# Reshaping an antibody interface against a TIR domain-containing protein

Target, a TIR domain-containing protein or one domain of it: MKQVFVSFHYTAKDKSVNGFGNYVGEFNPDDYLNDLRNFILDLEEKITKVFEDQTKIPCAIKVMFWR

Starting antibody Fv: VH: EVQLVESGGGLVKPGGSLRLSCAASGFTFDDHNMHWVRQTPEKRLEWVATIYTYRGRKYFPDSVKGRFTISRDNAKNSLYLQMNSLRAEDTAVYYCARNIDYGLGSPRRAMDVWGQGTTVTVSS VL: DIVMTQTPLSLSVTPGQPASISCKSSQRYNSDSGSRHLNWYLQKPGQSPQLLIYYASERYSGVPDRFSGSGSGTDFTLKISRVEAEDVGVYYCMQGFNHKYTFGGGTKVEIK

The two are predicted to dock like this:
Amino acid sequence: MKQVFVSFHYTAKDKSVNGFGNYVGEFNPDDYLNDLRNFILDLEEKITKVFEDQTKIPCAIKVMFWR
Amino acid sequence: EVQLVESGGGLVKPGGSLRLSCAASGFTFDDHNMHWVRQTPEKRLEWVATIYTYRGRKYFPDSVKGRFTISRDNAKNSLYLQMNSLRAEDTAVYYCARNIDYGLGSPRRAMDVWGQGTTVTVSS
Amino acid sequence: DIVMTQTPLSLSVTPGQPASISCKSSQRYNSDSGSRHLNWYLQKPGQSPQLLIYYASERYSGVPDRFSGSGSGTDFTLKISRVEAEDVGVYYCMQGFNHKYTFGGGTKVEIK
């Protein structure tokens, strides 16, 4: 199983807080051949779910870097 | 008890419109991306539309793009398919289907729960 | 566009004997991982399709272990180690790639 390392920025939807986080998870870039946009959107979707479950803070997530 | 129930099928003339609904129960609707799949009289299965929870992303095959619209109302646990400019070849049983929840794992593109279907007949 | 070709079109099996269904994609992939979004569904008579196998070889919850999926690239196989009466129906493969989904034409499985 392939893993990705992701750095992301979060902004609370009420704008009370923002910051940076790291995510490591199973994502296979080969499932997205030549479709980087949807790869990033799927990453943001996953990170948003995980982050909001952990923090209970609704946030906007932006992927900054992945590898 | 996980359940999907489609409704809104019927007989319609070519060029007409029809709106299908799918009521979901027994699971957290917001956790699942949703699909519409149709089965033709020849028993071929054809994917029709997908809607994601995240940012409301939507995907369609070329055969229906521009004619069909998919939407969801997470507060009502409901999925919709608006079909416009209907053609005879759109005659089928229309299923709504739930995408599997992969939790923390990598994305999976699999339809794990299907409704019983609703029949759409497009005929002169 | 991807075409998914299933063989055989129909299969008549003595109860207790194995069965094998093939699904072939018209498009090559550069990686085995990119080809793994392959599912198998069973539609029993009068019922909606049900998921058997996803991600090429993962059995869905509650699916008996006599069902197994294998393959990569363009060639995939569903095997039933010992066919039972309840396994009668039409089997469909489906590939999801780039957020598009393509079903095979189906394989009808009957009991002799």

The site centres on a helical stretch of the target carrying N38, the acidic D42, E44 and E45, and the basic K46 and K49. Beside it, target F27, Y32 and L33 offer nonpolar surface among N28, D30 and D31.

Antibody residues are marked VH or VL, and unmarked residues belong to the target. Numbering is sequential along each chain. All structures and outcomes here are computed predictions, untested by experiment.

## Variant 1

Q: What does VH Y59->L / VH R109->Y do?

A: Predicted affinity is lower. VH Y59 hydrogen-bonds to N38 and VH R109 pairs with D42. The variant cannot be placed reliably, but losing the hydroxyl and the charge is a plausible cause.

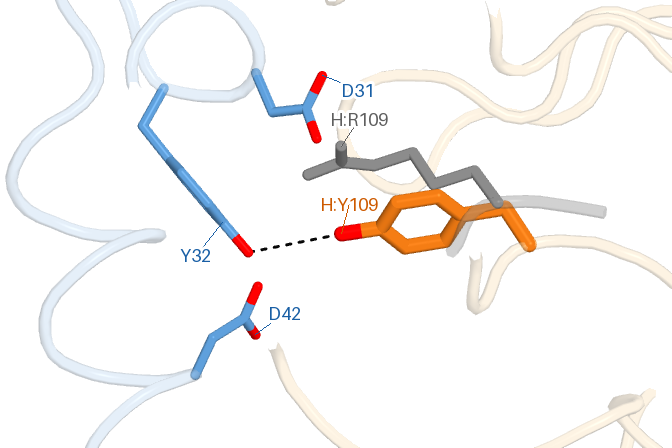
VH R109->Y near target D31, Y32 and D42, with the old side chain gray, the new orange and the target blue. These views use one predicted model apiece and draw its polar contacts as dashes; the text counts only contacts that most of the models share.

## Variant 2

Q: How does VH R55->H / VH R57->P / VH P107->Y fare?

A: It is predicted to be deleterious. Originally VH R55 pairs with E44, VH R57 pairs with D42 and E45, and VH P107 rests against F27. The new pose is uncertain, though removing arginines probably suits this acidic surface poorly.

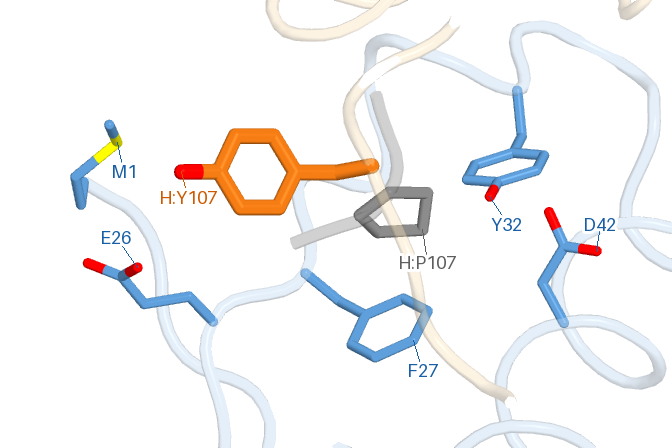
VH P107->Y overlaid on the earlier pose, near target F27 and Y32.

## Variant 3

Q: What about VH D101->G / VH P107->L / VL F97->S?

A: Predicted affinity is much lower. The original residues respectively form a salt bridge to K49, contact F27 and cover L33. Without a trustworthy new pose, the blame cannot be divided.

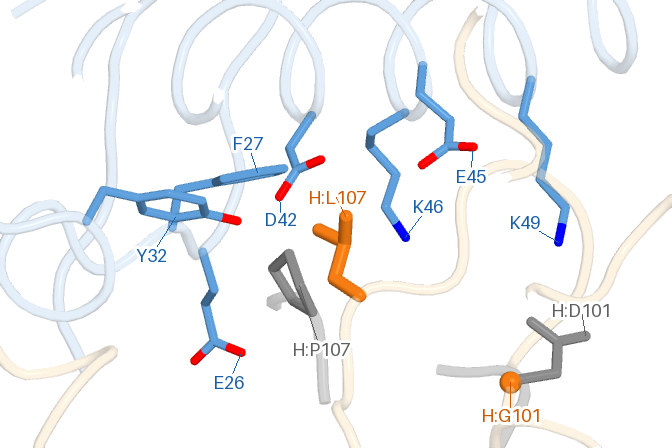
VH P107->L / VH D101->G overlaid on the earlier pose, near target F27 and K49.

## Variant 4

Q: What follows from VH L104->V / VL N98->Y?

A: Predicted affinity is about unchanged. VH position 104 still only grazes K46. VL Y98 lies against Y32 and D35, which asparagine merely brushes, but the added contact brings no evident benefit. The start remains the running best.

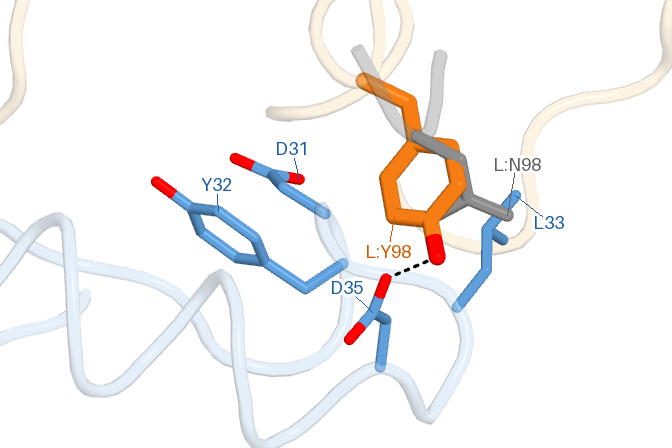
VL N98->Y near target Y32 and D35.

## Variant 5

Q: And VH Y59->L / VH P107->G / VL H37->K?

A: The combination is predicted to be deleterious. It removes side chains that hydrogen-bond to N38 and D31, along with the proline ring against F27. No dependable structure shows which matters.

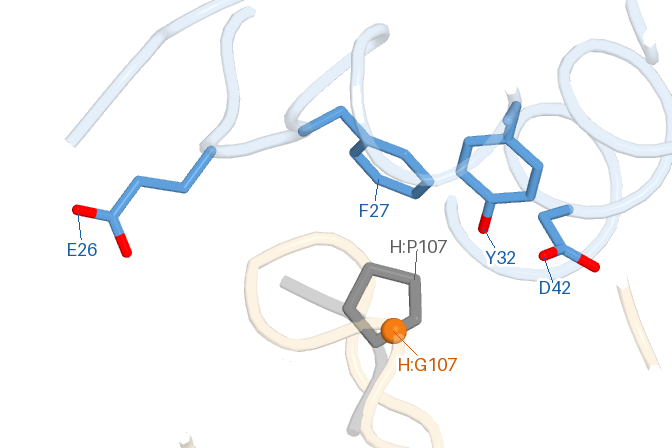
VH P107->G overlaid on the earlier pose, near target F27 and D42.

## Variant 6

Q: What happens with VH L104->S / VL H99->Y?

A: Predicted affinity is higher, and this becomes the running best. Where leucine makes only glancing contact, VH S104 forms a backbone hydrogen bond to K46. VL Y99 keeps histidine's contact with N38, while its longer side chain reaches Y32 and hydrogen-bonds to D42. Either replacement could be responsible.

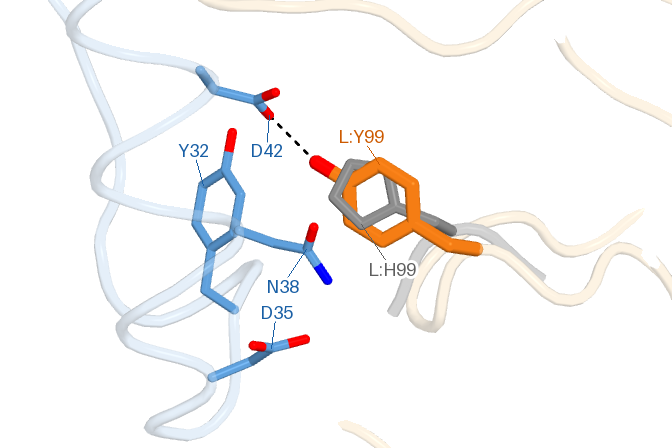
VL H99->Y near target Y32, N38 and D42.

## Variant 7

Q: How does VH G103->W / VL N30->F compare?

A: It is predicted to be neutral and is not kept. Tryptophan lies against D42 and K46, but the backbone hydrogen bonds from VH positions 103 and 104 to K46 disappear, perhaps an even trade. VL position 30 contacts L33 either way.

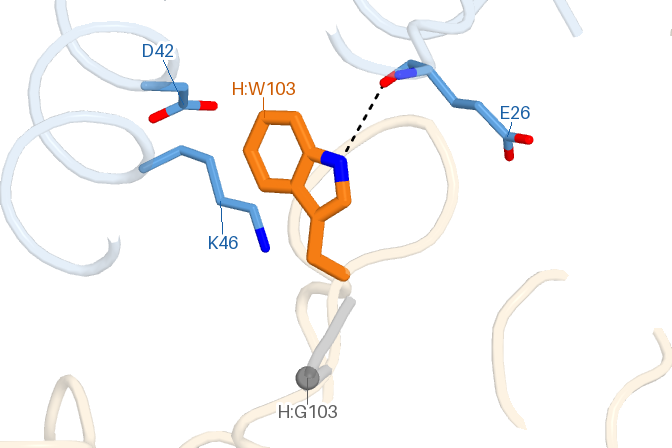
VH G103->W near target D42 and K46, with the old binder overlaid on the new pose.

## Variant 8

Q: What does VH S104->L / VL Y29->F / VL Y99->H do?

A: Predicted affinity is far lower. This undoes variant 6, whose residues bond to K46 and D42, and strips the hydroxyl from VL Y29 beside L33. The reversal probably explains part of the drop, but the pose is unresolved.

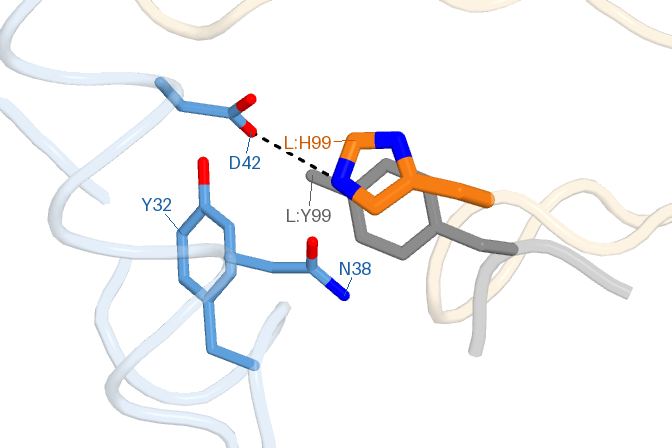
VL Y99->H near target Y32, N38 and D42.

## Variant 9

Q: What about VH R57->K / VH S104->W?

A: The pair is predicted to be strongly deleterious, and its placement is uncertain. Lysine keeps the charge but may not span D42 and E45 as arginine's forked tip does. Tryptophan may also crowd the spot where serine bonds to K46.

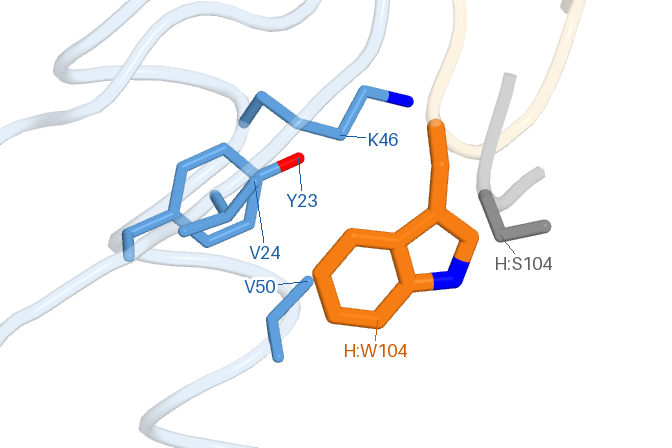
VH S104->W near target Y23, K46 and V50.

## Variant 10

Q: Where does VH R57->F / VL S33->Y / VL G34->H lead?

A: To much lower predicted affinity. Phenylalanine cannot reproduce arginine's salt bridges, and bulky rings replace small VL residues beside N28 and D31. Either could hurt, though no reliable pose confirms it.

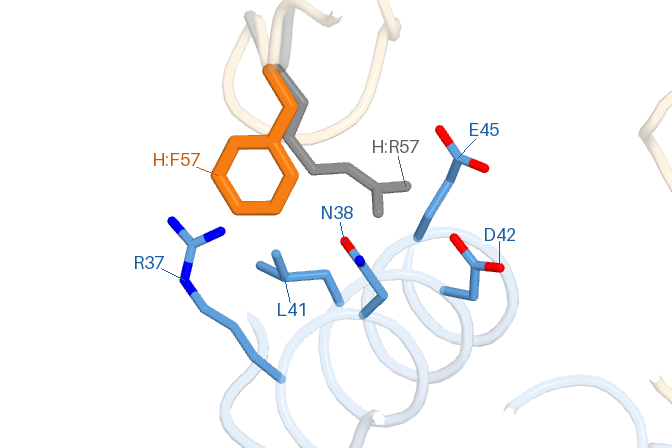
VH R57->F overlaid on the earlier pose, near target L41, D42 and E45.

## Variant 11

Q: How does VH T53->S / VH G105->Y fare?

A: Predicted affinity is lower. VH position 53 loses only a faint contact with E45. Tyrosine meets E26, but the backbone bonds from VH positions 104 and 105 to K46 vanish, suggesting that glycine lets the loop fit around this lysine.

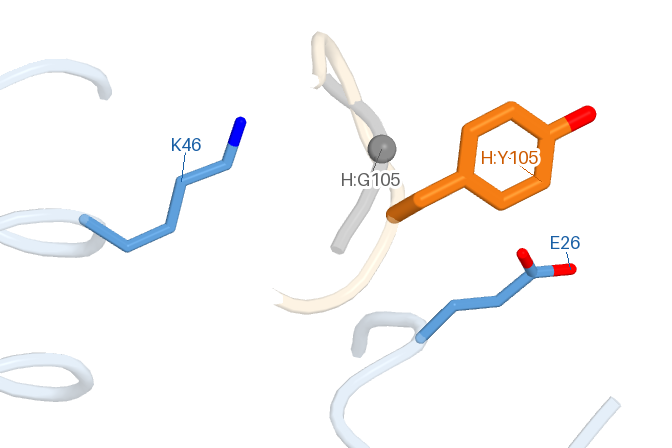
VH G105->Y near target E26 and K46.

## Variant 12

Q: What comes of VH Y52->F / VL Y99->F?

A: Predicted affinity hardly moves, so variant 6 stays the running best. VH position 52 still skims D42 and E45. VL F99 loses the hydrogen bond to D42 but stays against Y32 and N38, so the ring seems more important than the hydroxyl.

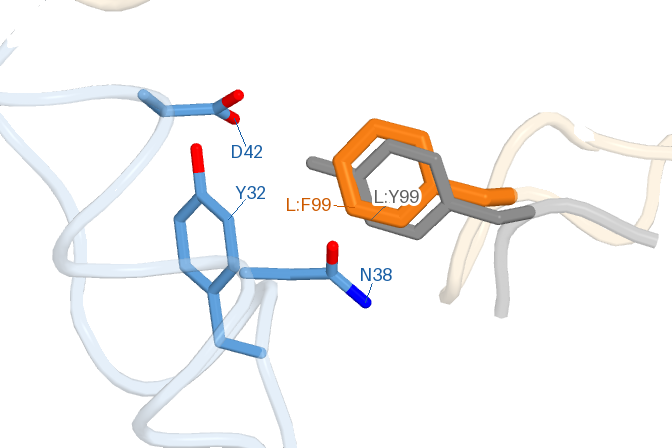
VL Y99->F near target Y32, N38 and D42.

## Variant 13

Q: And VH S106->Y / VL H37->F?

A: This pair is predicted to be beneficial and is carried forward. Serine contacts E26 and F27, whereas VH Y106 spreads across M1, F27, N28, D31 and Y32, hydrogen-bonding to D31 and the N28 backbone. VL F37 keeps the contact with D31 and adds Y32. The broader coverage apparently outweighs losses elsewhere, including the salt bridge from VH R57 to E45.

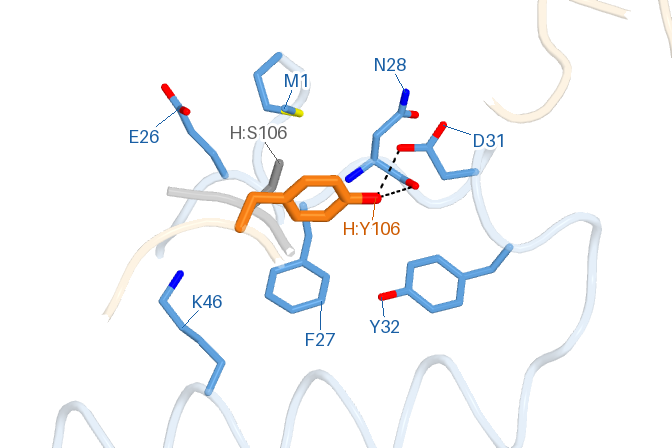
VH S106->Y near target F27, N28, D31 and Y32.

## Variant 14

Q: What does VH Y52->F / VL Y99->A do?

A: Predicted affinity is lower. VH F52 keeps its light contacts, while VL A99 scarcely reaches N38 and loses the bond to D42. Since variant 12 tolerates the same VH replacement, the missing ring is the likelier cause.

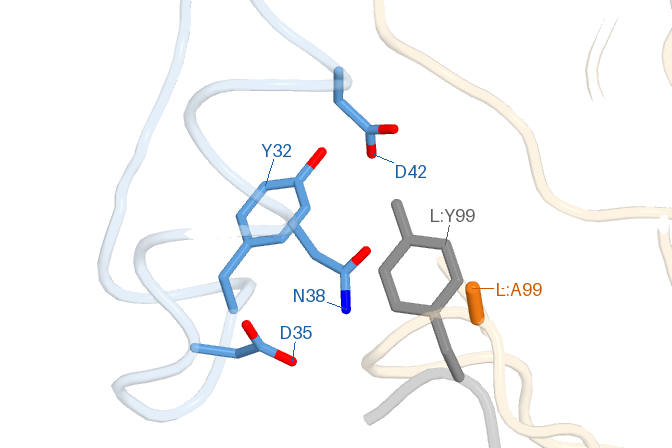
VL Y99->A near target N38 and D42.

## Variant 15

Q: What happens with VH G105->N / VL G34->R?

A: It is predicted to be strongly deleterious. VH N105 exchanges the backbone bond to K46 for contact with G25 and E26. VL R34 finds no steady partner where glycine skirts D30, D31 and L33. Neighbouring hydrogen bonds to N28 and D31 also go, suggesting disturbed loops.

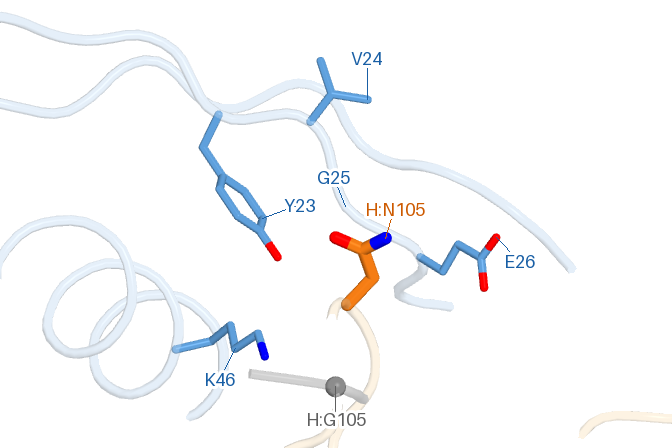
VH G105->N near target G25, E26 and K46.

## Variant 16

Q: How does VH R109->N / VL S33->N compare?

A: Predicted affinity is much lower. The short, neutral VH N109 loses the salt bridge to D42, while VL position 33 stays at the fringe of D30. The lost charge pair is the probable cause, consistent with variant 1.

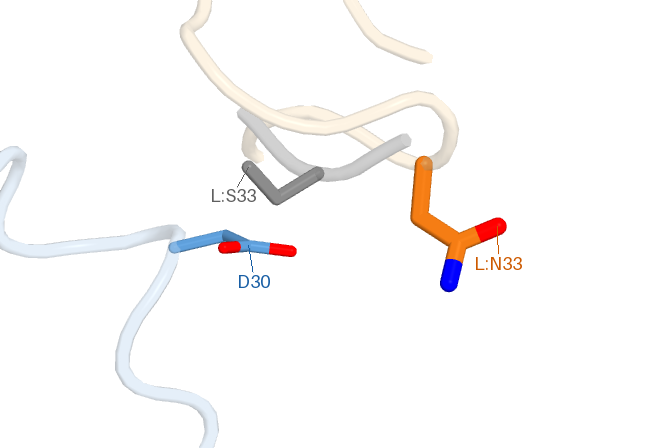
VL S33->N near target D30.

## Variant 17

Q: What follows from VH N33->P / VH Y106->P / VL Y29->L?

A: Predicted affinity is higher, giving a new running best. VH P106 retains only F27 from tyrosine's broad footprint, and VH P33 and VL L29 let go of E45 and L33 respectively. These local losses do not explain the gain. However, the pose shifts: VH D31 pairs with K49, VH T53 forms a backbone hydrogen bond to E45, and VH Y54 meets T48. The rigid prolines may favor this seating, but no replacement is tested alone.

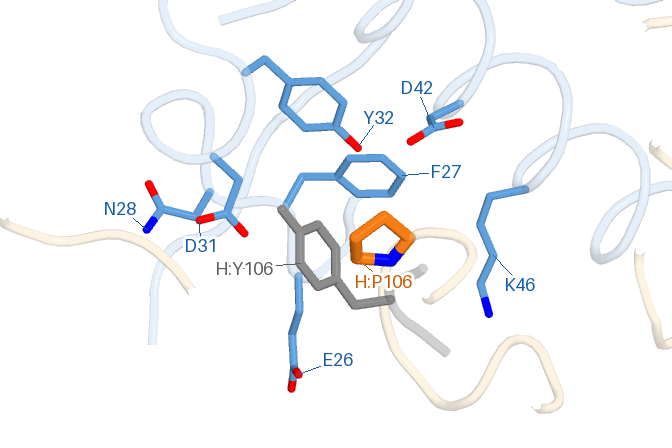
VH Y106->P near target F27, N28, D31 and Y32.

## The resulting design

Variant 17 is the overall best, with predicted affinity far higher than the start and a confidently modelled interface. It carries VH N33->P / VH L104->S / VH S106->P / VL Y29->L / VL H37->F / VL H99->Y.

Its sequence: VH: EVQLVESGGGLVKPGGSLRLSCAASGFTFDDHPMHWVRQTPEKRLEWVATIYTYRGRKYFPDSVKGRFTISRDNAKNSLYLQMNSLRAEDTAVYYCARNIDYGSGPPRRAMDVWGQGTTVTVSS VL: DIVMTQTPLSLSVTPGQPASISCKSSQRLNSDSGSRFLNWYLQKPGQSPQLLIYYASERYSGVPDRFSGSGSGTDFTLKISRVEAEDVGVYYCMQGFNYKYTFGGGTKVEIK

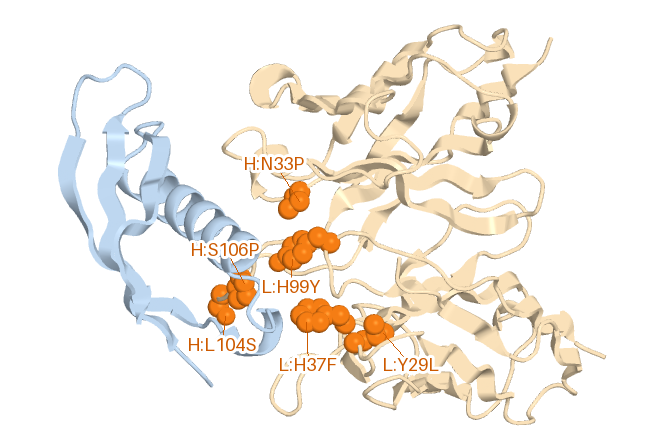
The final complex, with the target pale blue, the binder pale orange and side chains that differ from the start as orange spheres.

## What this target wants

The predictions favor arginines facing the acidic helix, with VH R55 at E44 and VH R57 at D42. VH R109 also seems worth keeping, although its salt bridge is not among the final contacts. Aromatic side chains cover the same helix: VH Y52, VH Y54 and VH Y102 around E45, and VH Y59 and VL Y99 at N38.

Near K46, the models favor small residues at VH positions 103 to 105 that leave the backbone free to hydrogen-bond. On the neighbouring patch, VH P106 meets F27, VL F37 meets D31 and VL F97 meets L33, while VL serines bond to N28, D30 and D31.

Although the evidence comes from combined replacements, the predictions argue against removing those arginines, enlarging VH G105, or losing the ring at VL position 99. They also give no reason to add bulk merely to gain contact.